Scientist: I want to understand what improves an antibody Fv against an RHS repeat protein from Pseudomonadota. All the structures and outcomes here are computed, and the binding effects, however plausible, are predictions and not measurements. Both antibody chains are numbered straight along the sequences below.

Target sequence: MDDKYSYDDYYLSYSGARLPLNMVNRLTAEDIHNRNTFFGVNRDEDGRIVLIHKRVYGAIELSHSYSYDAAGRLAGAEIIGADEDGRRLEFGSDGSIISDEEFEPDG

Starting design, heavy and light chains: VH: EVQLVESGGGLVQPGGSLRLSCAASGFTFTDYDIHWVRQAPGKGLEWVGLIDPEDGETIYDPKFQDRATISADNSKNTAYLQMNSLRAEDTAVYYCARQLEDYLDYWGQGTLVTVSS VL: DIQMTQSPSSLSASVGDRVTITCRASRDVLGFLNWYQQKPGKAPKVLIYYTSSLIEGVPSRFSGSGSGTDYTLTISSLQPEDFATYYCLQGEFGLGTFGQGTKVEIK

Structure prediction before any mutation:
Amino acid sequence: MDDKYSYDDYYLSYSGARLPLNMVNRLTAEDIHNRNTFFGVNRDEDGRIVLIHKRVYGAIELSHSYSYDAAGRLAGAEIIGADEDGRRLEFGSDGSIISDEEFEPDG
Amino acid sequence: EVQLVESGGGLVQPGGSLRLSCAASGFTFTDYDIHWVRQAPGKGLEWVGLIDPEDGETIYDPKFQDRATISADNSKNTAYLQMNSLRAEDTAVYYCARQLEDYLDYWGQGTLVTVSS
Amino acid sequence: DIQMTQSPSSLSASVGDRVTITCRASRDVLGFLNWYQQKPGKAPKVLIYYTSSLIEGVPSRFSGSGSGTDYTLTISSLQPEDFATYYCLQGEFGLGTFGQGTKVEIK
């Protein structure tokens, strides 16, 4: 995979219905040489996930972007599927979804 | 080999309670959400809820939230479903299943709960 | 809450027929839509995840498609072992909701 993205960590998959996704089956950078599918993850300086890409034959089929409040709780999420439709979520301090809107990313 | 085995089903009187077990093996238990799904005889699948064994957090379908409790004992690699105030409509086969990505990749064989006077 | 409406509730078909089953979500599910097959007395078995990704070992006559709120399972040439009940499932963001099922019966 030779493109503009560089990832901090690699995973085979994720589990869980909650956000941020629970990434499972960690891969090394060496492990991805022979894989068509993997997840690439970037983290902020506190180790919290800010970006997840599902890579399939070099394409991005799923993208998650996360933001956090000052207390480190998940505050927002943007999710873009393979068809490039997206959802933008906002979370209250108790973890409840307080905003959930559909969008089409520019481009 | 990934396996999930439900147990604890049987005959229960109306107003009683059930406590089902889902014994897991062949994978790192704390890495995967465990779901409970039930199916009344001749009816469709009905999602009950889930647990994340890593932190014990649970999510329920609202129709069960006031009388169902899902828990896990990570030392036994086992998830539990407790339901109270049982009614005849709670008669069903109860399954546990493991979540991978957005789907349930491994299911147990199910355990039958019959609520009858 | 997300409502899943599956259609038809049942159908009769002959071996070799093309069978199409649809699932409609009450809101955009961004491709987080799975298909399960269940035979009497057995646990469900996942066939397709994330709209169109085929589980290893599932015959290529099964395919999934769709986007947004509308998703389709197609069996291109029905085989005797395909007479079963099929369910769609959406599990995005903490709630799992099954469609009511489609029973595929021999004509």

How does the starting design sit?

Colleague: In the model, both chains share the target surface. The heavy chain surrounds the target's S13 to R18 stretch. Its D52 and D55, in CDR-H2, form salt bridges with target R18, while E101, in CDR-H3, pairs with target K54 and also meets S13, Y14 and F39. The light chain covers a neighbouring patch, where its E92 forms a salt bridge with target R87 and its F93 rests against L19, I79, R87 and L89. This starting design is the first current lead.

Scientist: Begin with the light chain's CDR-L1. What does the substitution R to N at position 27 do?

Colleague: It is far inferior to the current lead by the score, so the lead stays. Light R27 forms a salt bridge with target D100, although it also sits near the like charge of R87. With N27 the model settles on no reliable placement, so there are no new contacts to compare. A plausible reading is that neutral N cannot replace the charge pairing with D100.

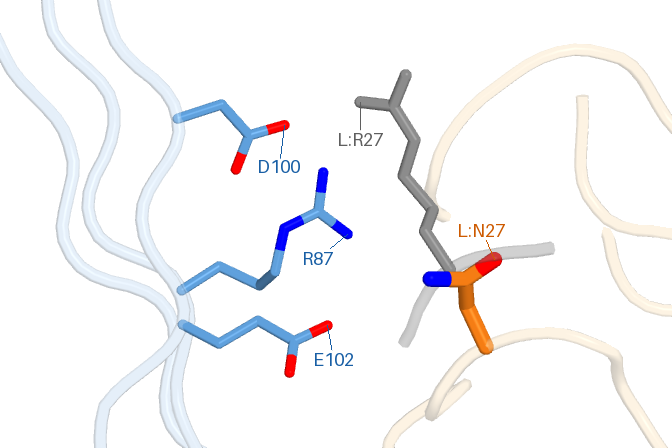
With the old side chain gray, the new one orange and the target blue, this close-up shows light R27 to N near target R87, D100 and E102. These views use one predicted model apiece and draw its polar contacts as dashes; only those that persist from model to model count as bonds in the text.

Scientist: The next round joins two substitutions: E to Y at heavy position 57, in CDR-H2, and D to Y at light position 28, in CDR-L1. How does the pair fare?

Colleague: Together they are superior by the score, and the pair becomes the current lead. Heavy Y57 still packs against target R18, as E57 does. Light D28 sits near the acidic D85 and E102, with its backbone hydrogen-bonded to E102; Y28 instead packs against E102 and E104 and hydrogen-bonds to E104. Removing a negative charge from an acidic patch may help, but this round cannot divide the credit.

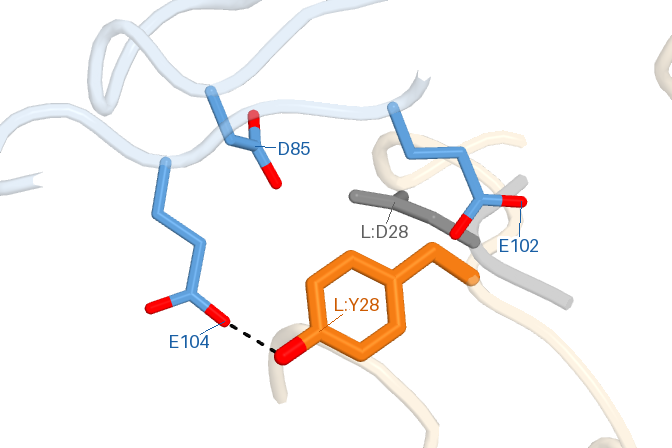
Light D28 to Y is shown beside target D85, E102 and E104.

Scientist: Now two heavy-chain substitutions at once: Y to T at position 32, in CDR-H1, and E to F at position 101, in CDR-H3?

Colleague: That pair is far inferior by the score and is dropped. Y32 gives up its hydrogen bond to target N25, and T32 is left with only a slight touch on S15. F101 still packs against S13 and F39, and adds L12, but the salt bridge to K54 and the hydrogen bonds to S13 and Y14 disappear. Probably an uncharged ring cannot answer K54, though the two changes are not separated here.

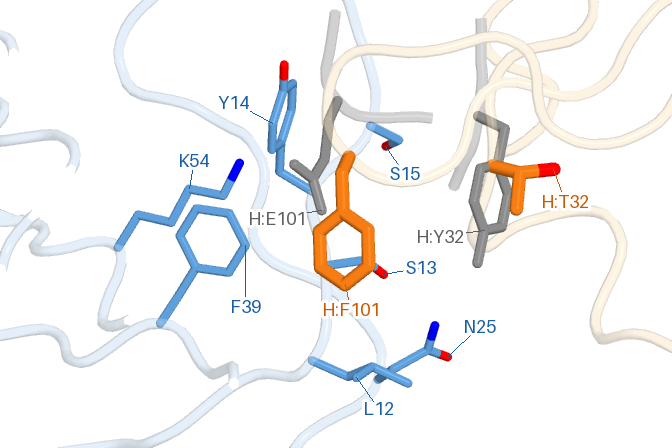
Heavy Y32 to T and E101 to F are drawn with target L12, S13, Y14, S15, N25, F39 and K54.

Scientist: Back to heavy position 57 in CDR-H2, which is now Y. What about Y to S there?

Colleague: By the score it is inferior, so Y57 remains. The tyrosine packs against target R18, whereas S57 makes a hydrogen bond to the same residue. The likely reason is size: serine offers R18 much less surface.

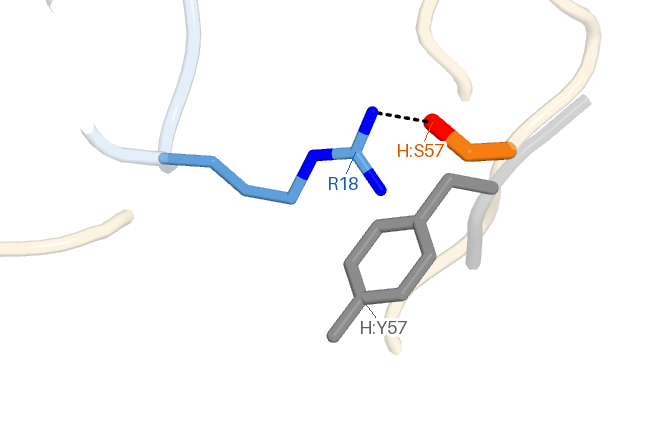
Heavy Y57 to S is shown next to target R18.

Scientist: Heavy position 101 again, this time alone, with E to W. It is a large aromatic side chain, so does it fill the site?

Colleague: It fills it, yet the score makes it far inferior, and E101 stays. W101 packs against target S13, Y14, T37, F39 and K54, and the backbone pairing with Y14 survives. What goes is the salt bridge to K54 and the hydrogen bond to S13. Extra packing apparently does not repay the lost charge.

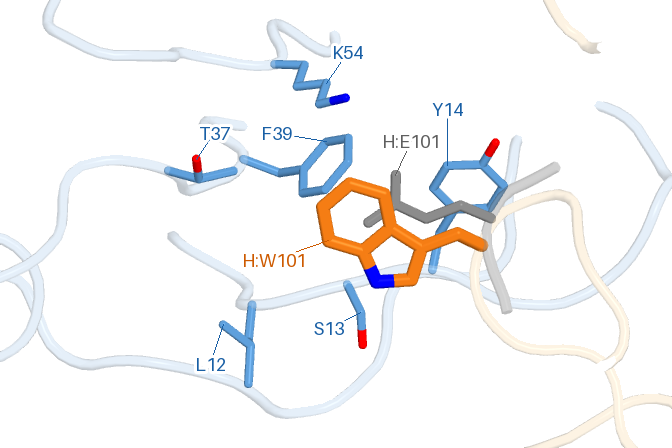
Heavy E101 to W is drawn with target L12, S13, Y14, T37, F39 and K54.

Scientist: Consider a framework residue on the light chain, Y49, close to that same lysine. What does Y to D do?

Colleague: It is about level with the current lead by the score, so nothing changes. Both Y49 and D49 only graze target K54. The acid has the right charge for a lysine, but without a firm contact that seems to count for little.

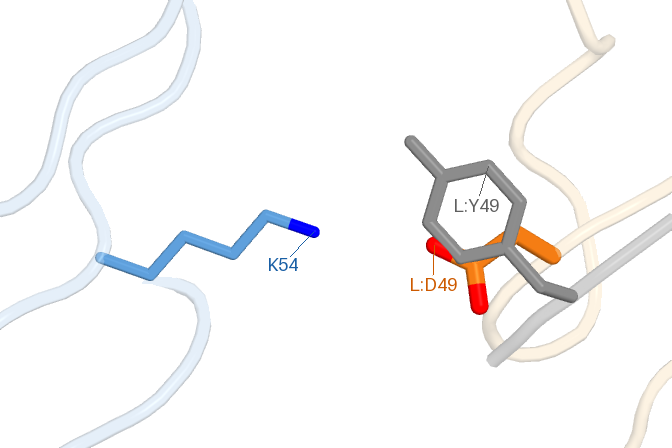
Light Y49 to D is shown near target K54.

Scientist: In CDR-L1, the substitution is L to W at light position 30. How does that compare?

Colleague: It is superior by the score, and W30 joins the current lead. L30 packs against target I79, D85, G86 and R87; W30 concentrates on R87 and E102. Nearby, light Y28 loses its contacts with E102 and E104, and light R27 no longer crowds R87. The broad aromatic ring may simply suit the arginine better.

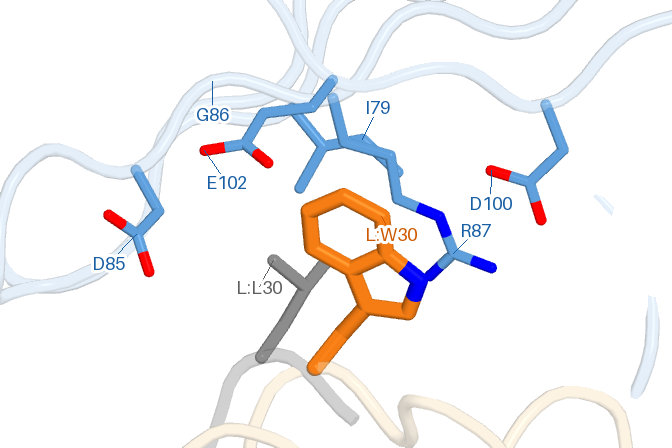
Light L30 to W is drawn with target I79, D85, G86, R87, D100 and E102.

Scientist: With W30 in place, what happens when light position 28 goes from Y back to D?

Colleague: The two are about equal by the score, and the lead keeps Y28. In this lead, Y28 hydrogen-bonds to target D85, while D28 has no steady contact with the target at all. That bond therefore seems to contribute little, at least beside W30.

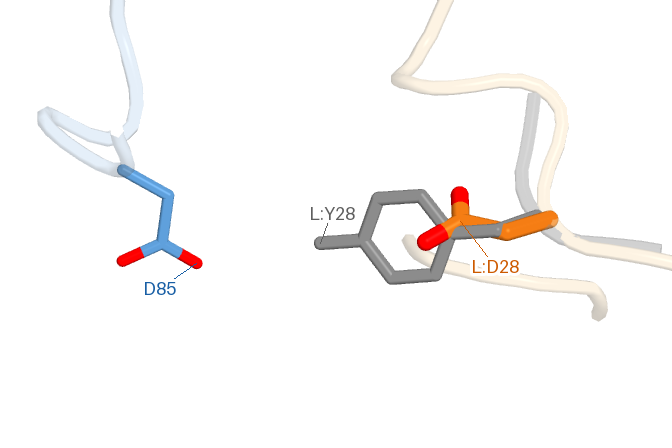
Light Y28 to D is shown beside target D85.

Scientist: Turn to heavy D52 in CDR-H2, one of the two acids facing R18. What does D to W bring?

Colleague: An inferior result by the score, so D52 stays. Its salt bridge with target R18 is lost, and W52 packs instead against S15, G16 and N22. As an inference, neutral tryptophan gives R18 no charge partner, and its new packing falls short of making up for that.

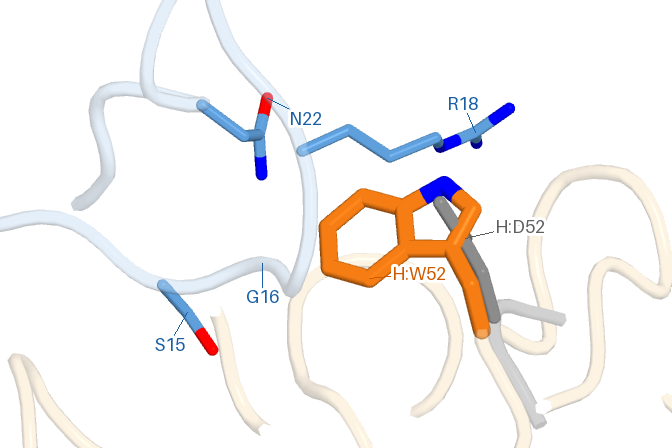
Heavy D52 to W is drawn with target S15, G16, R18 and N22.

Scientist: Next is heavy position 99, in CDR-H3, with Q to D. Does the shorter, charged side chain matter?

Colleague: It is superior by the score, and D99 enters the current lead. Its own contacts are unchanged: the backbone still hydrogen-bonds to target S15, and the side chain to the backbone of G16. The differences are next door, where heavy E101 now packs on S13 and D102 both packs on and hydrogen-bonds to Y14. Perhaps D99 helps the loop settle, but the contacts do not prove it.

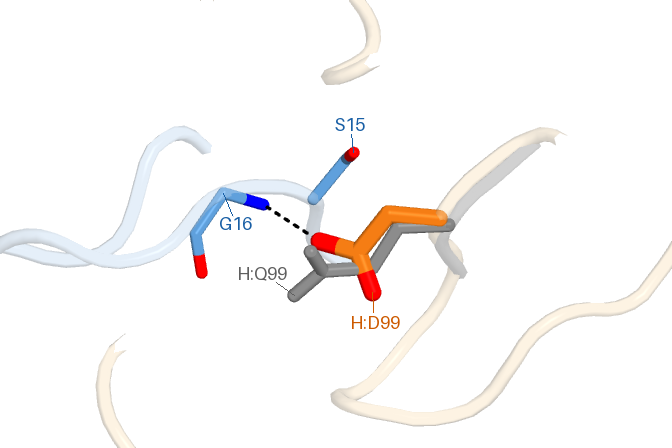
Heavy Q99 to D is shown with target S15 and G16.

Scientist: Another heavy-chain pair: D to L at position 31, in CDR-H1, and D to Q at position 55, in CDR-H2?

Colleague: Far inferior by the score, so neither is kept. L31 preserves the backbone hydrogen bond to target N22, since that bond never depended on the side chain. Q55, however, hardly reaches R18, where D55 forms a salt bridge. The missing charge at 55 is the likelier culprit, although the pair alone cannot settle it.

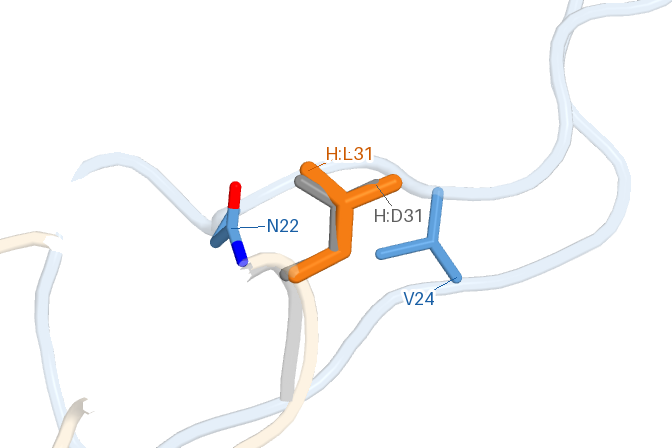
Heavy D31 to L is shown near target N22 and V24.

Scientist: Return to light position 30 and put the original residue back, W to L. What then?

Colleague: That is inferior by the score, and W30 stays. L30 resumes packing on target I79, D85, G86 and R87 but gives up E102, and light R27 again sits near the like charge of R87. More target residues are touched, yet the result is poorer, so the aromatic surface of W may matter more than the number of neighbours.

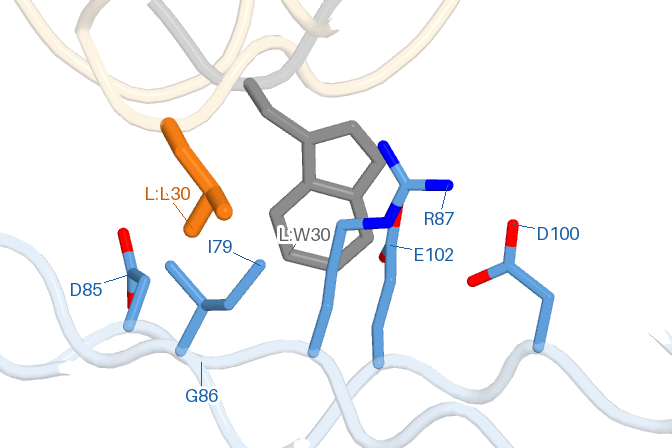
Light W30 to L is drawn with target I79, D85, G86, R87, D100 and E102.

Scientist: Would a branched side chain do better at light position 30, with W to I?

Colleague: By the score it too is inferior to the lead. I30 packs on target I79, G86 and R87, again without E102, while light F93 exchanges its contact with I97 for one with I79. Like leucine, isoleucine has no aromatic ring to lay against the arginine, which fits the same explanation.

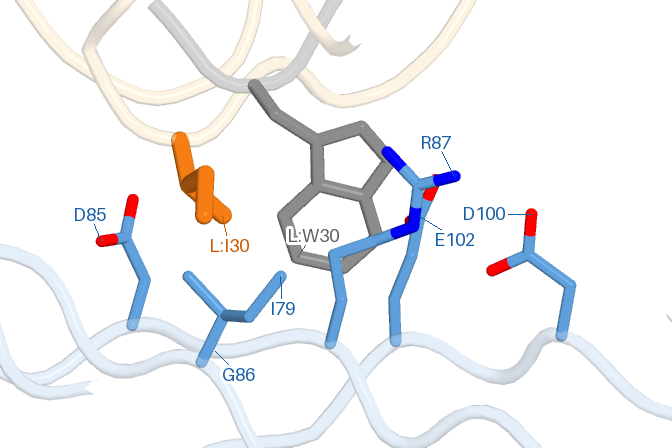
Light W30 to I is drawn with target I79, D85, G86, R87, D100 and E102.

Scientist: Two more heavy substitutions together: Y to L at position 32, in CDR-H1, and D to S at position 55, in CDR-H2?

Colleague: The pair is far inferior by the score, and the lead holds. Y32 packs on target S15 and V24 and hydrogen-bonds to N25; L32 retains only V24. S55 scarcely meets R18, so that salt bridge is gone too. Leucine has no polar group for N25 and serine no charge for R18, but how the loss divides between them is unclear.

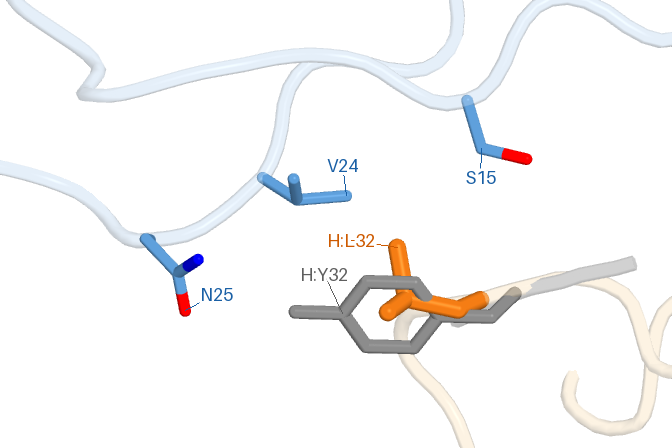
Heavy Y32 to L is shown with target S15, V24 and N25.

Scientist: Then take heavy position 55 by itself, with D to N, which is nearly the same size.

Colleague: Even alone, it is far inferior by the score. D55 holds target R18 through a salt bridge, and N55 makes no steady contact with the target. Because the shapes are so similar, the lost negative charge is the natural explanation.

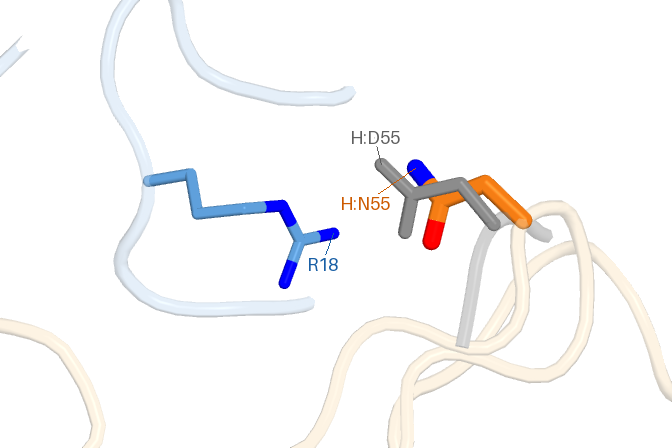
Heavy D55 to N is shown beside target R18.

Scientist: And heavy position 101 with a small polar residue, E to S?

Colleague: Far inferior by the score, so E101 stays. S101 keeps the backbone pairing with target Y14 and some packing on it, but loses S13, F39 and the salt bridge to K54. Serine is probably too short and, being neutral, cannot pair with the lysine.

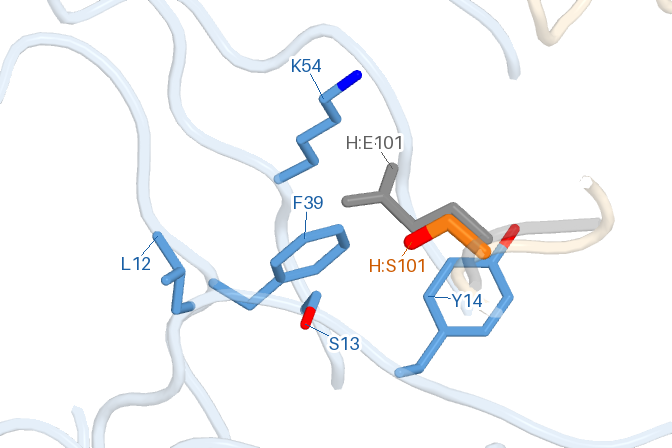
Heavy E101 to S is drawn with target L12, S13, Y14, F39 and K54.

Scientist: What if heavy position 57 returns from Y to its original E?

Colleague: It is inferior by the score, and Y57 is retained. Both side chains pack on target R18, so the contact list does not separate them. Perhaps the aromatic ring covers the arginine better, with D52 and D55 already supplying negative charge.

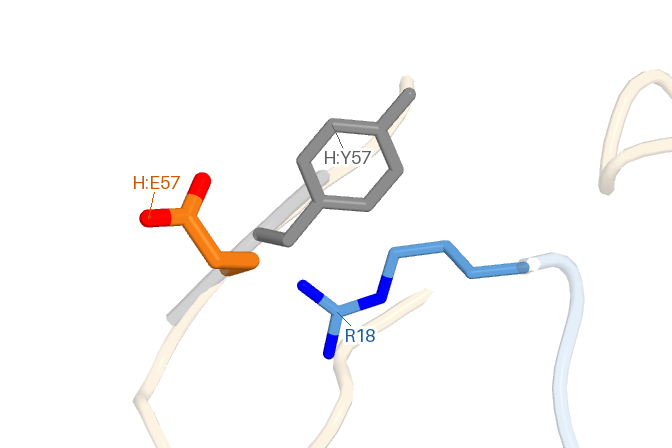
Heavy Y57 to E is shown next to target R18.

Scientist: So which design stands as the overall best, and how does it differ from the start?

Colleague: It is the lead carrying heavy Y57 and D99 with light Y28 and W30, and it is far superior to the starting design by the score.

Final design, heavy and light chains: VH: EVQLVESGGGLVQPGGSLRLSCAASGFTFTDYDIHWVRQAPGKGLEWVGLIDPEDGYTIYDPKFQDRATISADNSKNTAYLQMNSLRAEDTAVYYCARDLEDYLDYWGQGTLVTVSS VL: DIQMTQSPSSLSASVGDRVTITCRASRYVWGFLNWYQQKPGKAPKVLIYYTSSLIEGVPSRFSGSGSGTDYTLTISSLQPEDFATYYCLQGEFGLGTFGQGTKVEIK

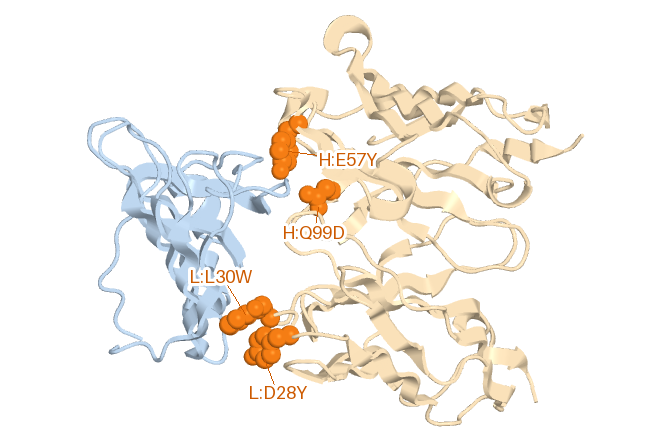
The whole final complex shows the target in pale blue and the binder in pale orange, with the side chains that differ from the start as orange spheres.

Scientist: What, then, does this target want from a binder?

Colleague: The predictions favor acids opposite its basic residues. Heavy E101 should stay an acid long enough to reach K54 and S13: F, W and S all fare far worse, though F is tested only alongside a second change. Heavy D55 should keep its charge for R18, as N alone shows, and D52 is best left acidic rather than made into W. Heavy 57 favors a broad aromatic against R18, over both S and E.

On the light chain, position 30 favors W against R87 and E102, over L and I. R27 is best left basic near D100, at least rather than N. Heavy 99 favors D over Q, for reasons the contacts leave open.

Some positions stay uncertain. Heavy Y32 looks useful for N25, but is only ever changed together with another residue, and so is D31, whose contact comes from its backbone. Light 28 and 49 tolerate the swaps tried between Y and D. Above all, the predictions advise against trading a salt bridge for greasy or aromatic bulk.